Scientist: The target is a Rieske domain-containing protein from a Bacteroidia bacterium, possibly just one domain of it.

Target sequence: MRRNVLILSVVIGFVSLGCQEKRESLLPNVDVYITISLTLPQFESLNYPGNVYVYSDRGYLNNGVYVVRMSPNDFAAFDVTCTDHLDKVAATRLEGGMVAKCPECKEEYQLFNYGYNADESKHLQQYRVERLEGGNVIVVRN

Starting minibinder, 68 residues: MDEKELEKELKKQFRAFMKENPDLAEWYKQGKNGRLMALMYFYRHEVKPQGVPRKDRARYKRVILKLN

The predicted pose of the binder on its target:
Amino acid sequence: MRRNVLILSVVIGFVSLGCQEKRESLLPNVDVYITISLTLPQFESLNYPGNVYVYSDRGYLNNGVYVVRMSPNDFAAFDVTCTDHLDKVAATRLEGGMVAKCPECKEEYQLFNYGYNADESKHLQQYRVERLEGGNVIVVRN
Amino acid sequence: MDEKELEKELKKQFRAFMKENPDLAEWYKQGKNGRLMALMYFYRHEVKPQGVPRKDRARYKRVILKLN
Repeated sequence: MRRNVLILSVVIGFVSLGCQEKRESLLPNVDVYITISLTLPQFESLNYPGNVYVYSDRGYLNNGVYVVRMSPNDFAAFDVTCTDHLDKVAATRLEGGMVAKCPECKEEYQLFNYGYNADESKHLQQYRVERLEGGNVIVVRN
Repeated sequence: MDEKELEKELKKQFRAFMKENPDLAEWYKQGKNGRLMALMYFYRHEVKPQGVPRKDRARYKRVILKLN
């Protein structure tokens, strides 16, 4: 049993109301549907923590989609496109430590924290990731 | 709470959390990236739900990323 159960109950309620995930589309006219077989050699890195796969030629303006294993049981996916300034479209670049950095505005998005910046005021476009029956295939989609 | 007290408290909570989450404990052993992911999982699923105002989230994450 966890300590401070009463506090956690109240906190969970607030976090659920203010959490990320199912955000509205931040990018216009994007259509993403990617199927990934985790047993294929090019995707093997997704079975280990800290690896980011960059799926080319998908996402907004075909800038790419980051795919990351967030936990033993959870994946996340993000558009490569910086969301800080859509009037001047820029693709972020992957840096060490699972950080995507915009070369134009220098904003840094923490892929290890669902694509949010440090104070969680901004984030990359997120995509849904579904794990199919059998567990060896994931589908990334908007 | 000052940063020293926060770090002490979060270290205690992290150790308890990892005992309850053996899959994450295994990831924690896998070097720098595994530690990063386990610490961030702890932040997202244990610490943040306790109520971390947005203005404090960068500081909490900095402290958490210094644990062990």

How does the binder sit?

Colleague: Every structure and every verdict on binding here comes from computation, with no measurement behind it. On the binder's second helix, Trp27 lies against the target's Pro49 and its stretch from Arg69 to Pro72. Binder Asn33, in the following loop, rests on target Gly50. From the third helix, Leu36, Met37 and Met40 cover a largely hydrophobic target patch that includes Met98 and Phe112. The rest is more polar: binder Tyr43 hydrogen-bonds to target Glu120, while binder Lys48, Arg57 and Lys61 form salt bridges with it.

Scientist: Take the starting design as the parent, the best so far, on which mutations are made. What do N33T and Q50A do?

Colleague: They are predicted to impair binding. Binder Thr33 still rests on target Gly50, as asparagine does, and binder position 50, in the third helix, has no lasting contact in either form. The contacts don't explain the loss.

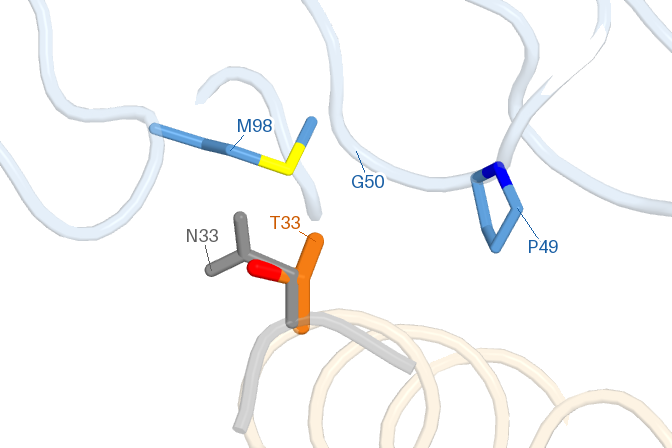
N33T near target Pro49, Gly50 and Met98, with the old side chain gray, the new one orange and target residues blue. Throughout, dashed lines are the polar contacts of just the one model drawn; the description keeps to bonds found in a majority of the models.

Scientist: What about R44L with R57L?

Colleague: Predicted affinity decreases. The binder's Arg44, in the third helix, gives up a hydrogen bond to the target's Phe112 backbone, and its Arg57, in the fourth, gives up the salt bridge to Glu120. The leucines still touch target Tyr114 and Glu120, but the pose shifts. Their inability to make either polar interaction may be the cost.

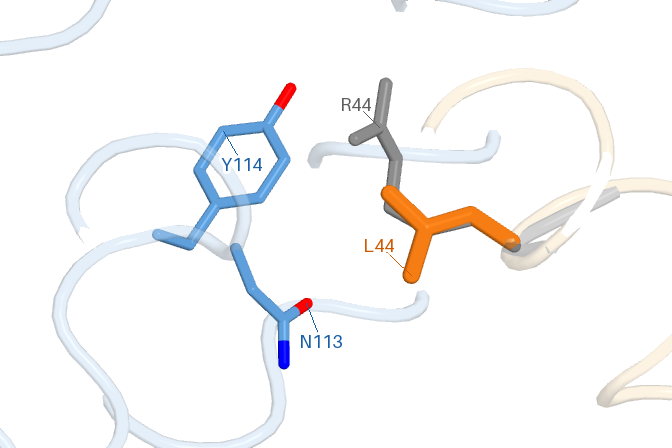
R44L beside target Asn113 and Tyr114, with the old binder laid onto the new pose.

Scientist: And W27V with R54K?

Colleague: A large predicted loss, with no reliable pose remaining. Valine is far too small to span the target surface that tryptophan covers from Pro49 to Pro72. That seems the likelier cause, though binder Arg54, which touches target Ser121 from the fourth helix, changes too.

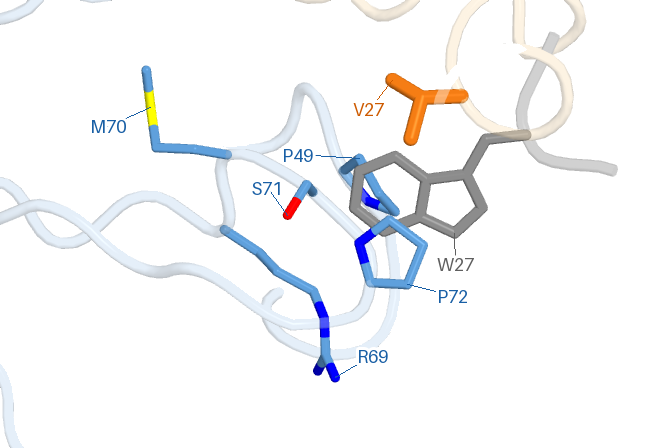
W27V with target Pro49, Arg69, Met70, Ser71 and Pro72.

Scientist: How does the design with E20D and E46P fare?

Colleague: It is predicted to impair binding. Neither position holds a steady target contact before or after, but proline at 46 may distort the binder's third helix. Nearby, binder Arg44 switches its hydrogen bond from the target's Phe112 backbone to Asn113, and binder Lys48 loses its salt bridge with Glu120.

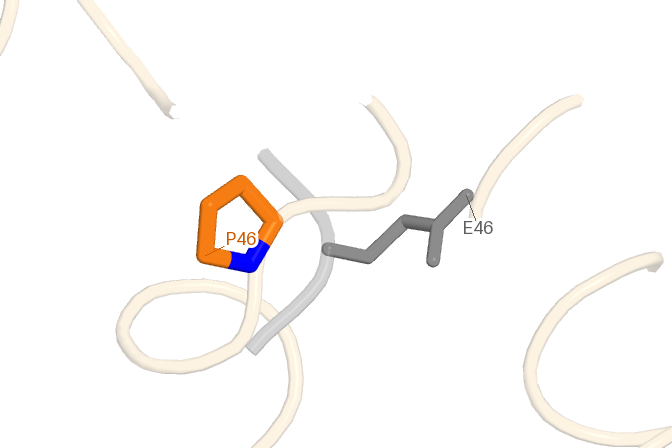
E46P, with the old binder laid onto the new pose and no target residue close enough to draw.

Scientist: What does L65R do?

Colleague: Predicted affinity increases, and this design becomes the parent. Leu65, on the binder's fourth helix, has no steady contact, whereas the longer arginine just grazes target Phe112. Binder Met40 meanwhile loses touch with target Asn113. Arginine can interact favorably with an aromatic ring, but so faint a contact makes that explanation tentative.

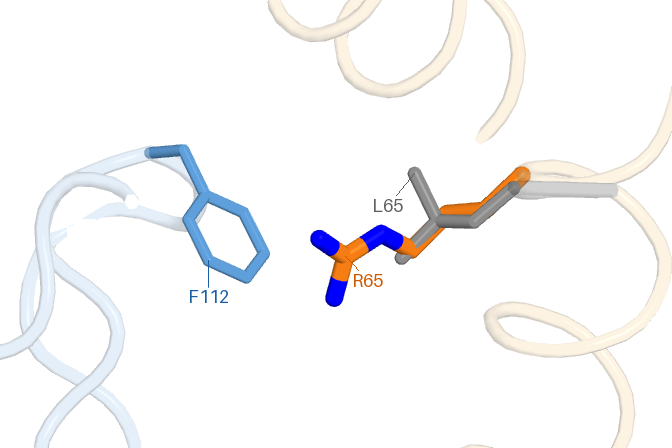
L65R beside target Phe112.

Scientist: What happens with N33V and Y43N?

Colleague: Predicted affinity decreases sharply, and the binder can't be placed with confidence. In the parent, binder Asn33 lies on target Gly50, and binder Tyr43 both leans on and hydrogen-bonds to Glu120. Branched valine may suit the loop poorly, or asparagine may be too short to replace tyrosine.

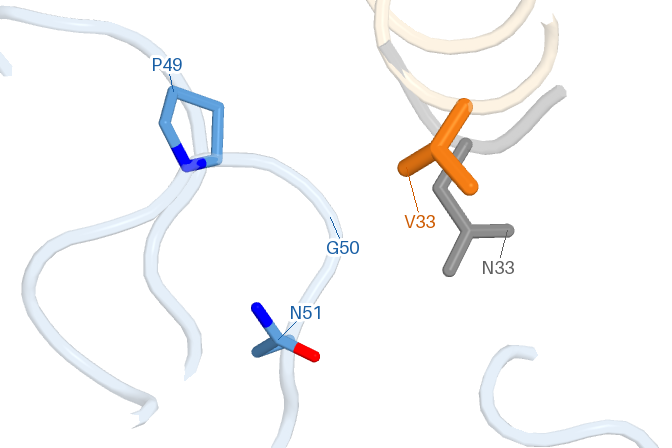
N33V near target Pro49, Gly50 and Asn51.

Scientist: And L36W with Y43L?

Colleague: That gives a predicted loss. Binder Trp36 touches target Phe112 as leucine does, but Leu43 has no hydroxyl and leaves Glu120. The pose shifts: binder Trp27 gains contacts with target Asn47 and Tyr48, while binder Met37 comes away from Gly50 and Phe112. Tryptophan's bulk may crowd the central patch, though neither mutation is isolated.

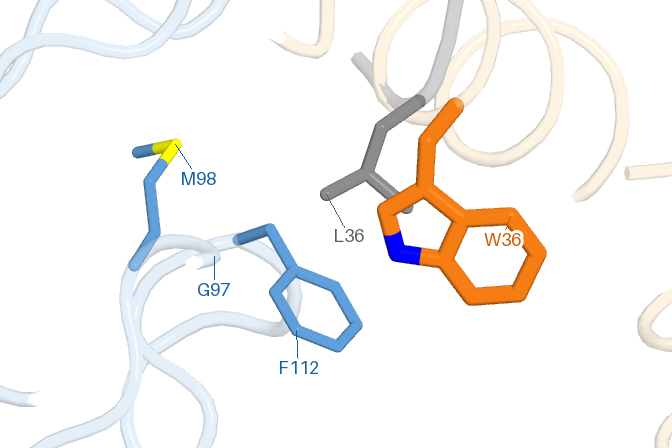
L36W with target Gly97, Met98 and Phe112.

Scientist: What comes of W27K with L36K?

Colleague: They are predicted to impair binding severely, leaving no dependable pose. Both put charge where the parent uses hydrophobic side chains, at 27 against the target's Pro49 and Pro72 and at 36 against Phe112. Burying lysine without an acidic partner is usually costly, which could apply at either site.

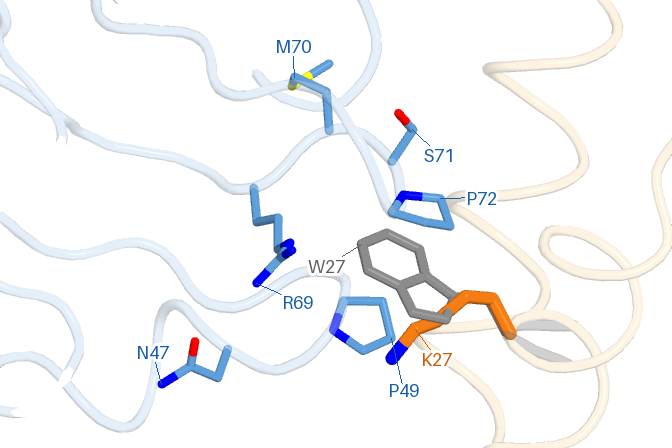
W27K with target Asn47, Pro49 and Arg69 to Pro72, the variant laid onto the parent's pose.

Scientist: How about N33R and R54Y?

Colleague: Predicted affinity decreases. Binder Arg33 only skims the target from Pro49 to Val52, where asparagine sits against Gly50. Binder Tyr54 brushes target Asp119 and Glu120, replacing arginine's contact with Ser121. Two settled contacts become several glancing ones, which may account for the result.

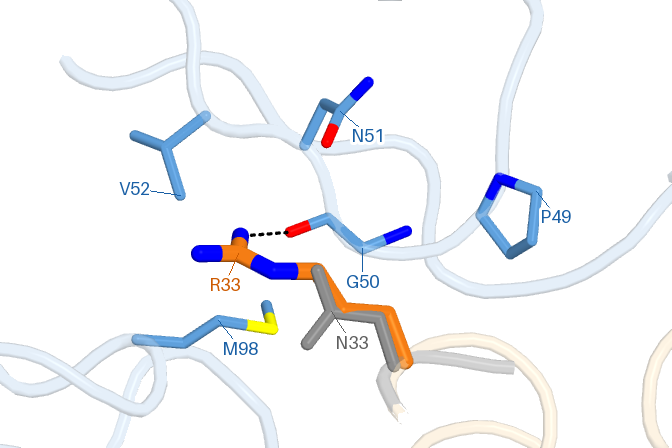
N33R with target Pro49, Gly50, Asn51, Val52 and Met98.

Scientist: What about R54A with R65L?

Colleague: A predicted loss. Binder Ala54 no longer reaches target Ser121, and restoring Leu65 removes the light touch on Phe112. Undoing the earlier gain could be enough, so this says little about position 54 itself.

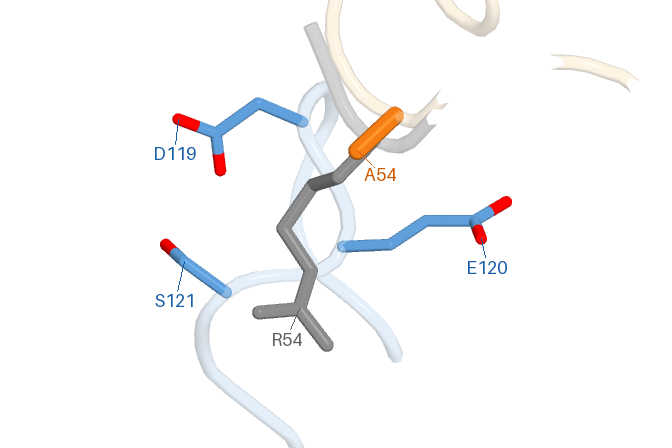
R54A near target Asp119, Glu120 and Ser121.

Scientist: And R44L on its own?

Colleague: It is predicted to impair binding. In this parent, binder Arg44 simply lies against target Tyr114, and leucine does likewise, although binder Met37 loses contact with Gly50. A flat, polar group may suit the tyrosine better than an aliphatic one, but the contacts don't establish that.

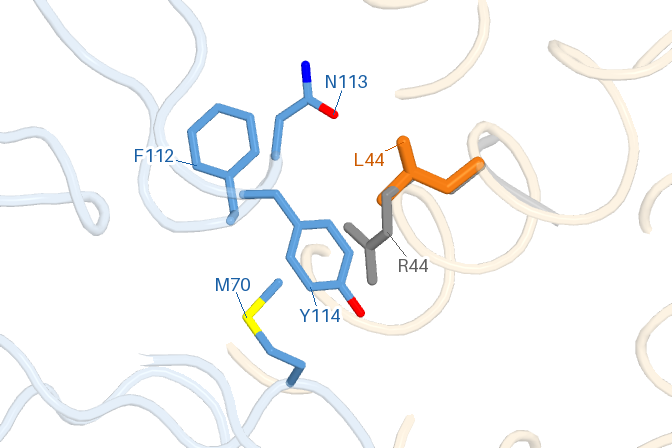
R44L with target Met70, Phe112, Asn113 and Tyr114.

Scientist: What does K61E do?

Colleague: Predicted affinity decreases. From the binder's fourth helix, Lys61 forms a salt bridge with target Glu120 and hydrogen bonds to Gln110 and the Ala118 backbone. Glutamate keeps only the Gln110 bond, and binder Tyr43 also lets go of Glu120. Replacing an attracting charge with a repelling one is the likely reason.

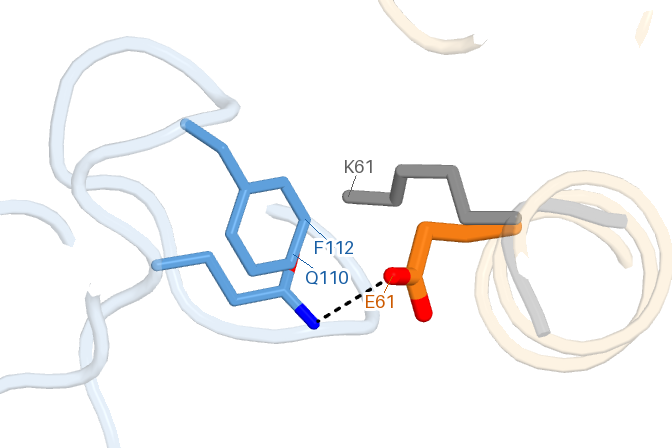
K61E near target Gln110 and Phe112, with the old binder laid onto the new pose.

Scientist: What about D23E?

Colleague: It brings a predicted loss. Either acid, on the binder's second helix, touches target Pro72. Binder Gln30 loses its contact with target Pro49, but why one extra methylene should matter is unclear.

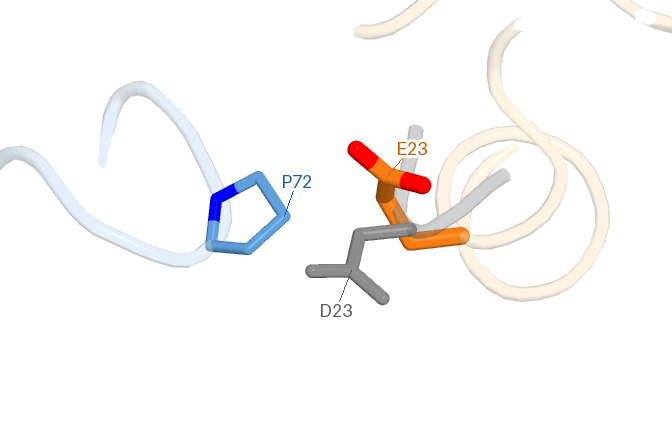
D23E beside target Pro72.

Scientist: How do Y41G and R44H turn out?

Colleague: Predicted affinity is about the same, so the parent stays. Binder Gly41 gives up tyrosine's contact with target Ser71, while His44 remains against Tyr114. In a shifted pose, binder Asp23 and His45 gain hydrogen bonds to target Asn73 and Tyr114, respectively. These may offset the losses, which include binder Lys61's bond to target Gln110.

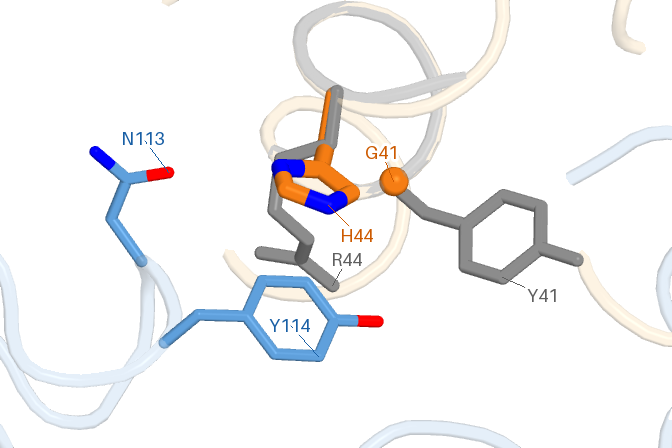
The Y41G and R44H design near target Asn113 and Tyr114, with the old binder laid onto the new pose.

Scientist: And N33Q with Y43Q?

Colleague: A large predicted loss, without a trustworthy pose. Glutamine keeps the amide at binder position 33 but lengthens it beside target Gly50, and at 43 it removes the ring that leans on Glu120. Both designs that mutate this pair lose their pose, so I can't separate the two effects.

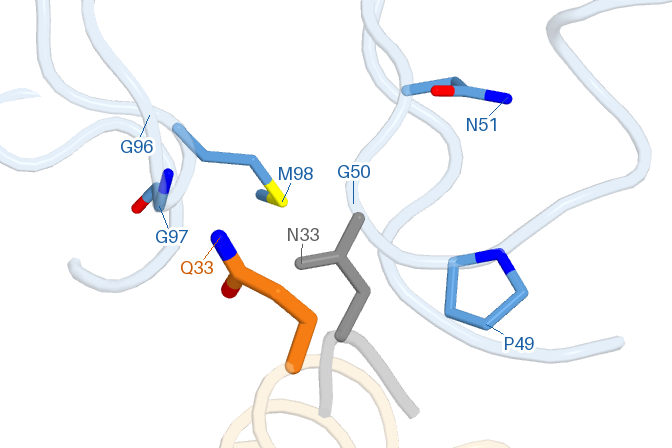
N33Q with target Pro49 to Asn51 and Gly96 to Met98.

Scientist: What do W27F and Y28F do?

Colleague: They are predicted to improve binding, making this the new parent. Binder Phe27 keeps tryptophan's contacts except target Met70, and Phe28 meets target Pro49 and Ser71, where tyrosine has no steady contact. As the pose shifts, binder Leu24 reaches target Pro72, Gln30 moves from Pro49 to Tyr48, and Asn33 hydrogen-bonds to the Gly50 backbone. Binder Tyr43 leaves Glu120, so that contact appears dispensable here. Two nonpolar rings may fit this proline-bearing surface better, though neither earns the credit alone.

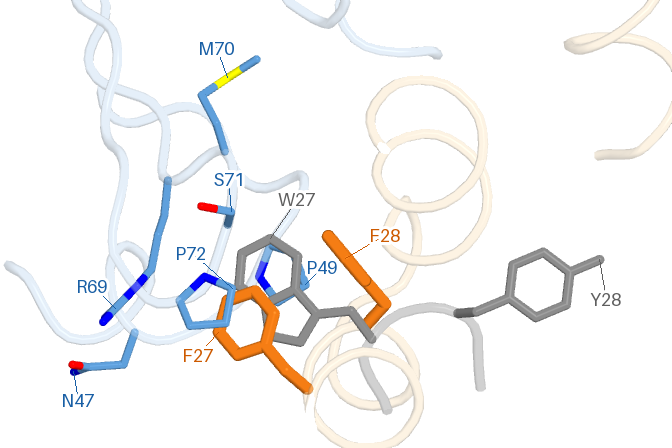
W27F and Y28F with target Asn47, Pro49 and Arg69 to Pro72.

Scientist: What about F28V with N33I?

Colleague: Predicted affinity decreases steeply. Binder Val28 falls short of target Pro49 and Ser71. Binder Ile33 touches target Gly97 and Met98, but its side chain cannot hydrogen-bond to Gly50. The pose moves, and binder Met37 loses Gly50 and Phe112. Losing the ring, the amide or both plausibly unsettles the central packing.

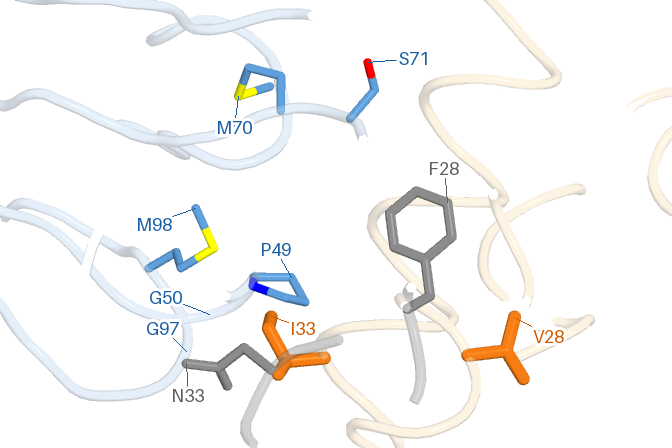
F28V and N33I with target Pro49, Gly50, Met70, Ser71, Gly97 and Met98.

Scientist: And Q30K with M40F?

Colleague: A predicted gain, and both mutations are kept. Binder Lys30 lies against target Tyr48 as glutamine does, and Phe40 meets target Phe112 and Asn113 as methionine does. Binder Phe28 loses its Ser71 contact. A rigid ring might fit Phe112 more snugly, or lysine might favor Tyr48's ring, but unchanged partners can't settle which.

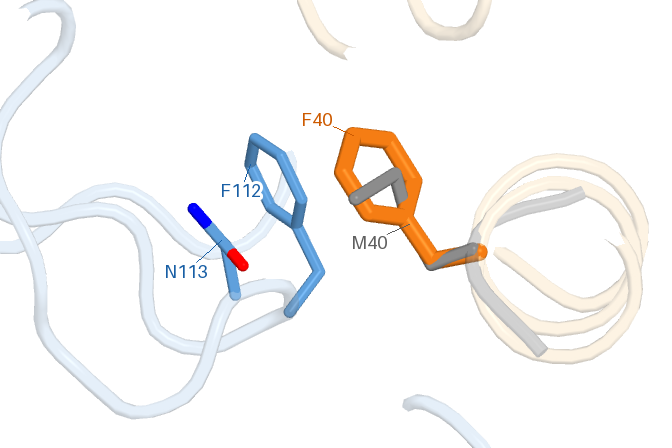
M40F beside target Phe112 and Asn113.

Scientist: Which design is best overall?

Colleague: That one, carrying W27F, Y28F, Q30K, M40F and L65R. Its modelled interface is confident, and it is predicted to improve binding greatly over the start.

Final sequence: MDEKELEKELKKQFRAFMKENPDLAEFFKKGKNGRLMALFYFYRHEVKPQGVPRKDRARYKRVIRKLN

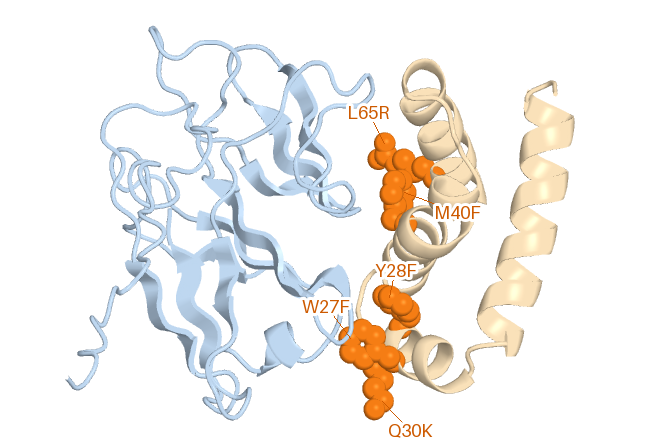
The final complex, with the target pale blue, the binder pale orange and side chains that differ from the start as orange spheres.

Scientist: So what does this target want from a binder?

Colleague: The predictions favor two hydrophobic patches with polar support. Aromatic rings at binder positions 27 and 28, along with Leu24, cover the target surface around Pro49 and Pro72. Binder Leu36, Met37 and Phe40 gather on target Phe112, with Arg65 alongside and Met37 also reaching Pro49 and Met70. Between the patches, binder Asn33 offers a short amide to the target's Gly50 backbone. Every design replacing it fares worse, though always with a second mutation.

At the edges, the predictions favor lysine at 61 for its salt bridge to target Glu120, and arginine, or perhaps histidine, at 44 against target Tyr114. Lys30 beside target Tyr48 also belongs to the best design. Single mutations argue against glutamate at 61 or 23 and leucine at 44. Paired mutations argue, less decisively, against shrinking the rings at 27 and 28 to valine, putting lysine at 27 or 36, enlarging 36 to tryptophan, or placing proline in the third helix.